Interviewer: The target is a bacterial DUF434 domain-containing protein: MLKSESLQIAAEDFRYLLNRGYPRKAALELVGNRYGLTFNERHRLHRGVFSDQDSKWRKARRISFHQIRNKDLAIDGHNVIITLEAGLSGLPLIFGDDGFIRDISGRSGSYRTSERTEEALLLIFEALKRRKPRHTLFLFDAPMSRSGELAKEIRGRLKKEGIPGDARAMKVPEKVLIGFSGIVATTDTAIIDRSKQTVDFAGALLRKRLKPGSILGLRKTPHRSKKIKALTPQGETK

The starting design is a 72-residue minibinder: ESFLVRQLKNAANVYVEEHARENGFPQGHGLTDAESERRHAALGAYMNPEEREILRLLQELLREAQEEERRQ

Predicted starting complex, target first:
Amino acid sequence: MLKSESLQIAAEDFRYLLNRGYPRKAALELVGNRYGLTFNERHRLHRGVFSDQDSKWRKARRISFHQIRNKDLAIDGHNVIITLEAGLSGLPLIFGDDGFIRDISGRSGSYRTSERTEEALLLIFEALKRRKPRHTLFLFDAPMSRSGELAKEIRGRLKKEGIPGDARAMKVPEKVLIGFSGIVATTDTAIIDRSKQTVDFAGALLRKRLKPGSILGLRKTPHRSKKIKALTPQGETK
Amino acid sequence: ESFLVRQLKNAANVYVEEHARENGFPQGHGLTDAESERRHAALGAYMNPEEREILRLLQELLREAQEEERRQ
């Protein structure tokens, strides 16, 4: 069996177990052992495969990037920046069953700012200038390295660019994101599932910059290339 | 009242109301700030230590943001 076929079959089995209500951790361990999956392959399943019910629910509340105009936006700061940095650095990404693009390199726990951070911020600010949300709130987790410095830099840029918004490093930023009254930009499933509306901010920017087909999904093989083309919508570039 | 202060009030309210729902308590609707504070204190008595700490942090963030707003 080809390696890619084994991973696709494993994804199908994992999705089936999730659709039956099996606990995620147990189902992933079972499938990983059944197909002899590596840590990285298991991580791809974990980041990209979800039950059909969860996927449908998330997609129903996910808005297109163009719809942030004149809306209040909260950005899960490290989540969005890390995802952008991963894409800009050529690190692996996955197209999730729920329609969100996620980093699968595992760097979030050891995150450090880099020259790619500046490039990521430039992309974010260009998008904010173009799309003009009513107010943009960046939230960073205070224990993360240099979170306060990053928040301060972003506040300065918001002021310089005349963009309505704020940026804060704080404890429990996820609770503020969950309680947020507007649109939440994140790929964190725990936040997505408890938010009123979401947007895949980083994913929208990456789709514009990356080659079609460079972001791999784990759904049925016959529709893989068509699914990737359908995720390069003409309206997102405007 | 600043945008940040409003969002921190929302965060505290959502956190308390989610806890209330999970534990079979009535939901709070249309409450004044004072009523919300009393409700949060009352429901906090039914929270475990970890849940109470999260509520305390949200309330601390709110107090800090309100103090910052007054200095401006």

Where do they meet?

Designer: Binder helices 1 and 3 lie across target strand residues D72, H135, L137, R168 and M170, helix residues K175, V176, G179 and R194, and loop residues K171, V172, F180 and S181. The site mixes hydrophobic surface with several positive charges. Every structure and binding outcome here is computed, and none is measured.

Interviewer: Binder L4 rests against target L137 and R168, and binder I54 against target K175. How does L4R with I54W alter the interaction?

Designer: The predicted interaction is greatly diminished, and no reliable pose emerges. Arginine may repel target R168, and tryptophan may be too bulky, but their effects cannot be separated. The start remains the working design.

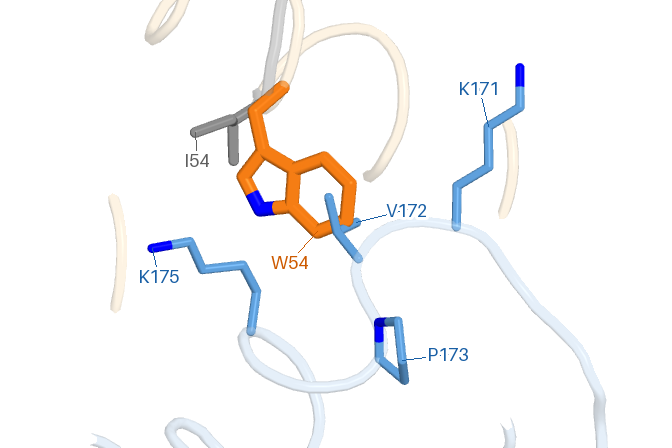
I54W is laid onto the earlier pose near target K171, V172 and K175, with the old side chain gray, the new one orange and target residues blue. Throughout, dashed lines are the polar contacts of just the one model drawn; a bond that most other predictions lack is treated as absent in the text.

Interviewer: Binder Y15 lies against target K175, while binder E18 forms a salt bridge with target R194. Does binding get worse or better with Y15K and E18Q?

Designer: Much worse, the prediction says, with the binder's placement uncertain. Lysine puts a positive charge beside target K175, and glutamine lacks the charge for a salt bridge, so either could hurt.

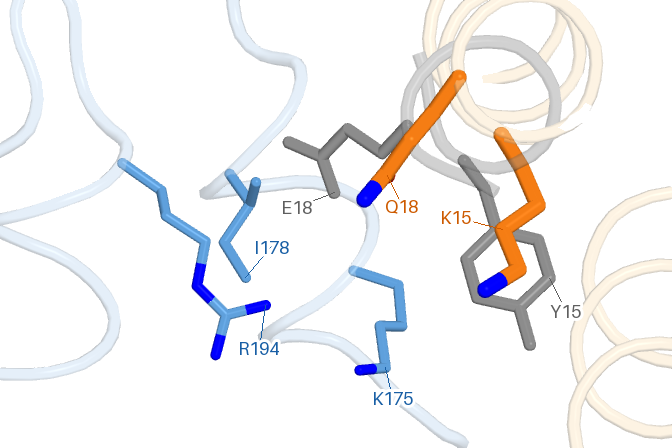
Y15K and E18Q are shown with target K175, I178 and R194.

Interviewer: At those same contacts, how does Y15D with E18V stack up against the working design?

Designer: Far behind on predicted binding, again without a dependable pose. Aspartate might attract target K175, but apparently not enough to offset losing both the aromatic ring and the salt bridge.

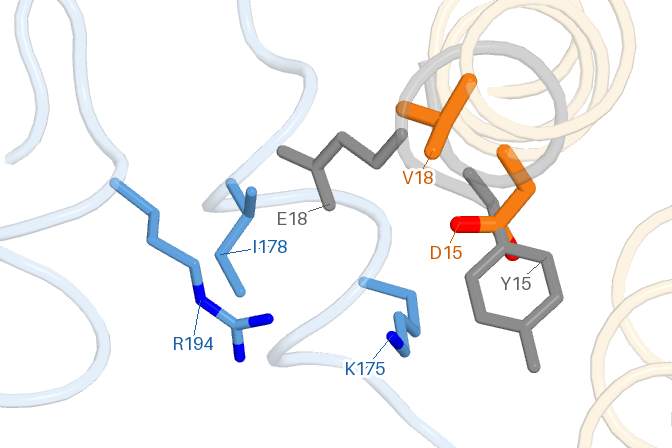
Y15D and E18V appear beside target K175, I178 and R194.

Interviewer: Binder H19 has no stable target contact, and binder L57 touches target K171 and V172. Does H19Y with L57Q enhance or diminish affinity?

Designer: Predicted affinity is diminished. Binder Y19 makes no lasting contact either, and Q57 keeps target V172 but loses K171. Leucine probably suits the hydrocarbon part of that lysine better than polar glutamine does, though H19Y may contribute.

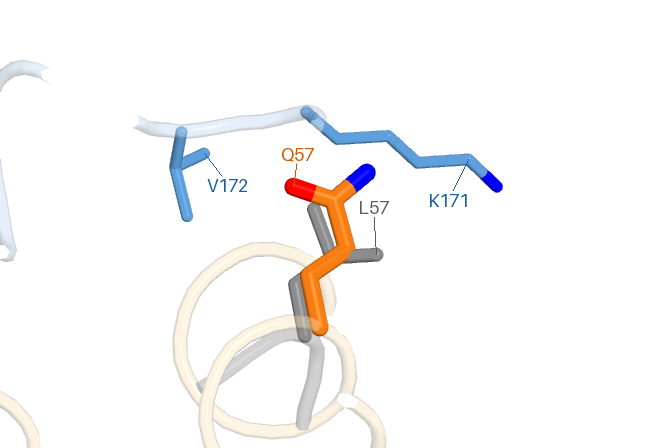
L57Q is shown with target K171 and V172.

Interviewer: Binder L4 meets target L137 and R168, and binder V14 sits over target G179. Tighter or looser after L4Q and V14T?

Designer: Looser, as modelled, and the pose is too uncertain to read contacts from. Both substitutions add polarity at roughly similar size, which suggests that at least one of these positions needs a hydrophobic side chain.

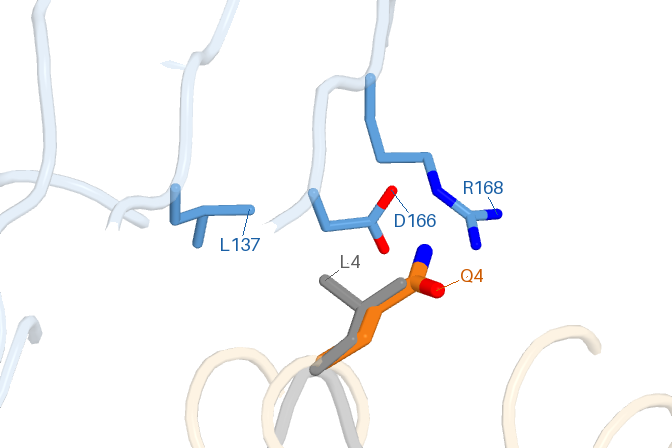
L4Q is laid onto the earlier pose beside target L137, D166 and R168.

Interviewer: Binder E22, in helix 1, makes no consistent contact with the target. Is E22R good or bad news for binding?

Designer: Good news: predicted binding rises, and this candidate becomes the working design. Binder R22 has no consistent contact either, so the contacts do not explain the gain.

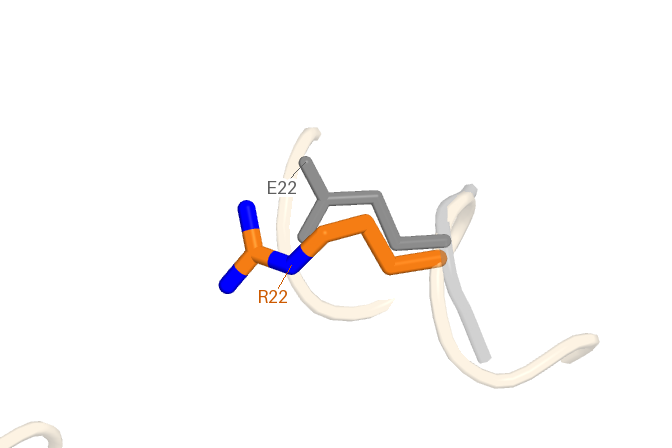
E22R is shown with no target residue close enough to draw.

Interviewer: Binder L58, in helix 3, now leans on target K175. How does L58I alter the interaction?

Designer: It is sharply diminished in the prediction, so leucine stays. Binder I58 only grazes target K175. Isoleucine is similarly hydrophobic but branches closer to the backbone, so shape and reach seem to matter here. A new hydrogen bond from binder N10 to the backbone of target G179 does not make up the difference.

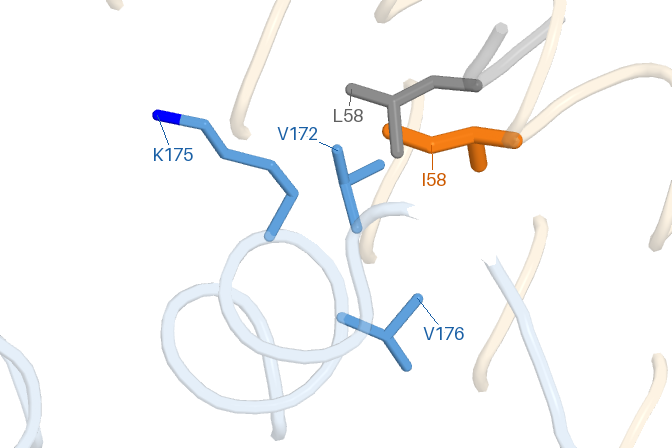
L58I appears with target V172, K175 and V176.

Interviewer: Binder E18 pairs with target R194, while Q27, in a binder loop, has no regular target contact. Is affinity enhanced or diminished by E18W with Q27H?

Designer: Computed affinity is enhanced, and both substitutions join the working design. Binder W18 lies against target R194 in place of the salt bridge, plausibly because an aromatic face suits arginine's flat, charged group. Binder H27 has no regular contact, but it could still contribute.

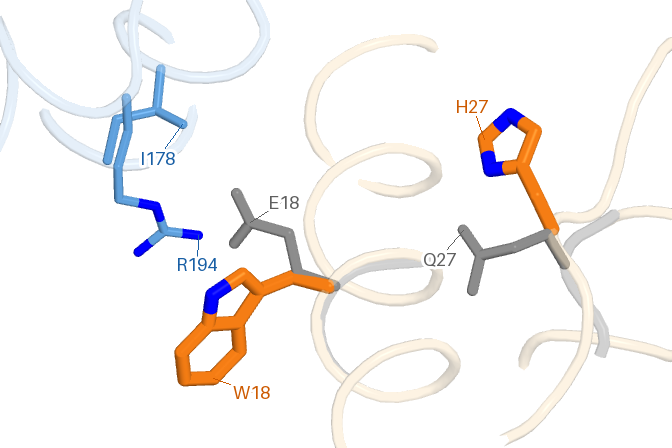
E18W and Q27H are shown, along with target I178 and R194.

Interviewer: Binder F3 nestles among target D72, H135, L137 and F180, and binder E68 forms a salt bridge with target R168. How does F3L with E68K stack up?

Designer: Far behind the working design on predicted binding. Binder L3 loses target L137, and binder K68 holds no target contact. Elsewhere, binder Q7 trades its hydrogen bonds to target S181 for the backbone of V176, and target G179 loses binder V14 while its backbone gains a hydrogen bond from binder N10. The smaller side chain, the reversed charge or both may shift how helix 1 sits.

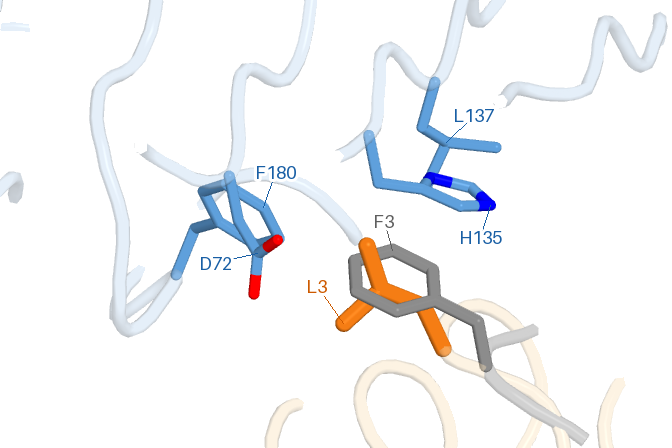
F3L is shown among target D72, H135, L137 and F180.

Interviewer: Binder L8 covers target V176, and binder N10 just brushes target G179 and S181. Does binding get worse or better with L8E and N10T?

Designer: It is expected to get much worse, and no clear binding arrangement appears. Burying a charge against valine is a likely cost, although threonine, which is poorly suited to helices, may share the blame.

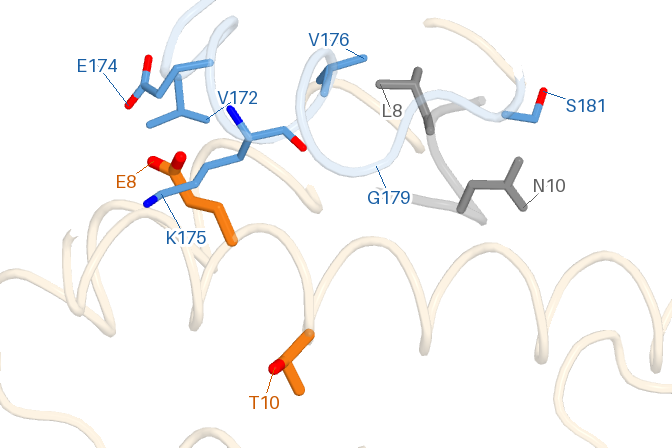
L8E and N10T are laid onto the earlier pose near target V176, G179 and S181.

Interviewer: Binder F3 still occupies its patch around target L137 and F180, and binder L58 currently touches target V172 and K175. Tighter or looser after F3L with L58E?

Designer: Far looser by prediction, with no trustworthy pose. Glutamate could in principle pair with target K175, but it removes hydrophobic surface that probably matters more. F3L never appears alone, so its share is unknown.

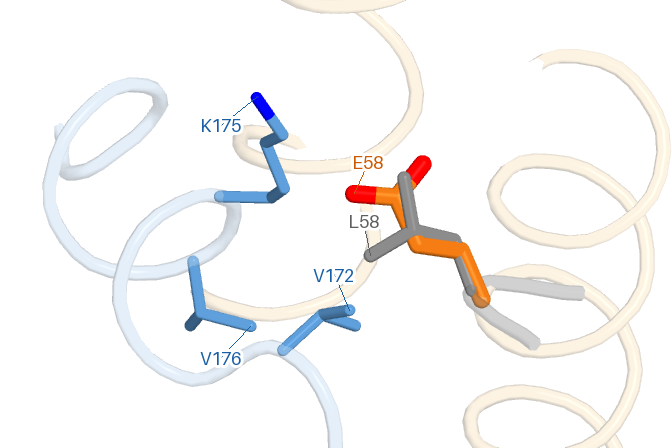
L58E is laid onto the earlier pose beside target V172, K175 and V176.

Interviewer: Binder N10 lightly touches target G179 and S181, and binder A11 sits against target V176. Is N10S with A11Q good or bad news?

Designer: Bad news: modelled binding suffers badly, and the binder finds no convincing placement. Glutamine may not fit where alanine lets the helix approach closely, though the serine's effect is not isolated.

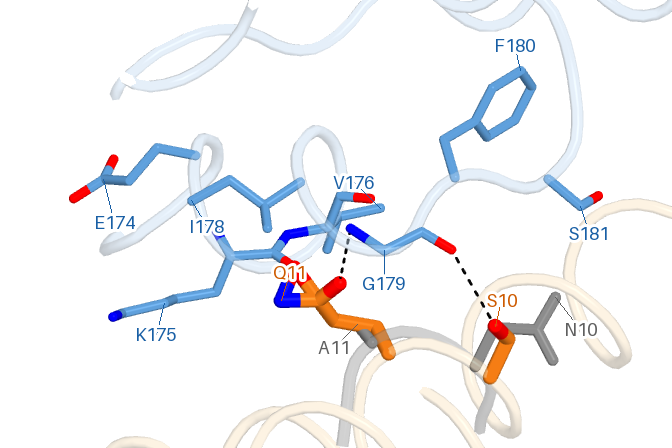
A11Q and N10S appear with target residues including V176, G179 and S181.

Interviewer: Binder W18 rests on target R194, and R52, in binder helix 3, has no persistent target contact. How does W18E with R52K alter the interaction?

Designer: The computed interaction is greatly diminished, so the working design stands. Binder E18 regains its salt bridge with target R194, binder N10 hydrogen-bonds to the backbone of target G179, and binder K52 makes no persistent contact. These contacts do not account for the drop.

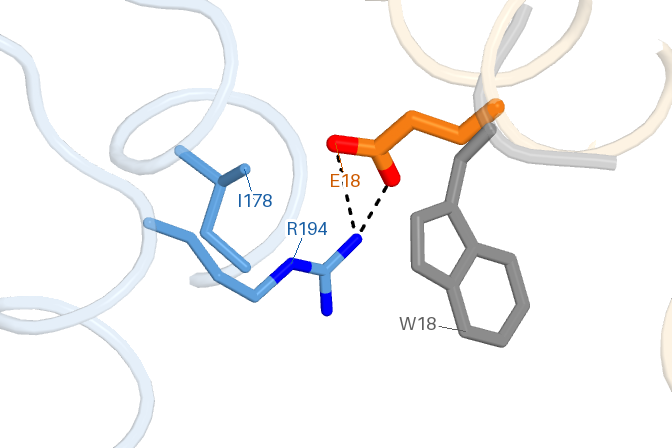
W18E is shown with target I178 and R194.

Interviewer: Binder W18 therefore still rests on target R194, while A42, in binder helix 2, lacks a stable target contact. Worse or better with W18E and A42E?

Designer: Better, according to the prediction, and both are carried forward. The salt bridge to target R194 returns, while binder E42 gains no stable contact. Since W18E also features in the previous candidate, the contrast points to the accompanying substitutions. They might act through the binder's fold or overall charge, but the contacts do not settle it.

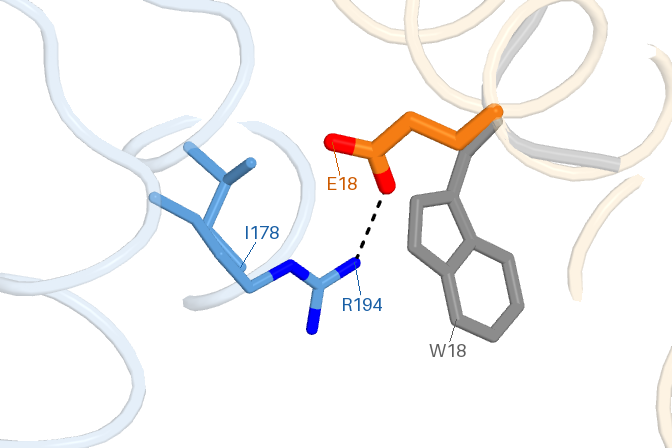
W18E appears beside target I178 and R194.

Interviewer: Binder I54 lies against target K175. How does I54V stack up against the working design?

Designer: Roughly level on predicted binding, and isoleucine stays. Binder V54 still touches target K175, so a slightly smaller branched side chain seems sufficient.

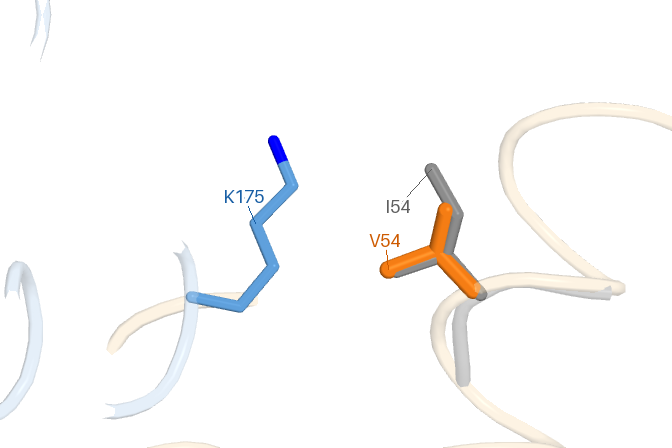
I54V is shown with target K175.

Interviewer: Which design comes out best overall?

Designer: The one carrying E22R, Q27H and A42E, with position 18 back at glutamate: ESFLVRQLKNAANVYVEEHARRNGFPHGHGLTDAESERRHAELGAYMNPEEREILRLLQELLREAQEEERRQ

It is predicted to bind far better than the start, and its interface is modelled with confidence. None of those substitutions touches the target consistently, so direct contacts leave the improvement unexplained.

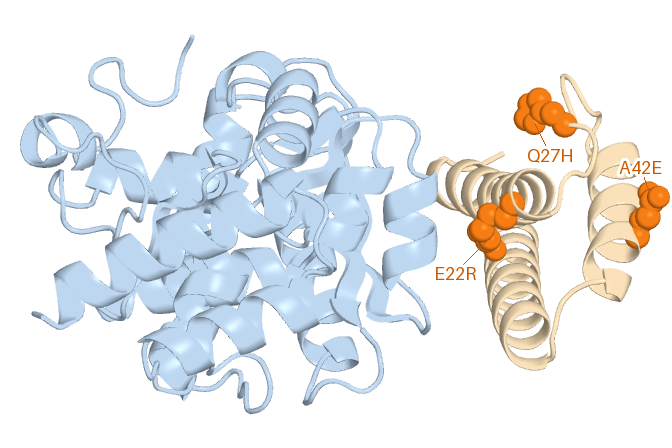
The final complex shows the target in pale blue and the binder in pale orange, with E22R, Q27H and A42E as orange spheres.

Interviewer: What does this target want from a binder?

Designer: The predictions favor a hydrophobic face with polar partners around it. On binder helix 1, that means aromatic F3 near target F180, leucines at 4 and 8 against target L137 and V176, a small A11, V14 over target G179, and aromatic Y15 along target K175. On binder helix 3, I54, L57, L58 and L61 cover target M170, K171, V172 and K175. Binder Q7 hydrogen-bonds to target S181, and binder E18 and E68 pair with target R194 and R168, although tryptophan also appears workable at 18.

The predictions disfavor charged or polar replacements on the hydrophobic face, even beside the target's lysines, along with extra bulk at binder positions 11 and 54 and a positive charge at 68. Those lessons are tentative because they come from paired substitutions. The cleanest evidence at the interface concerns shape: binder position 54 tolerates valine, while position 58 strongly favors leucine over isoleucine.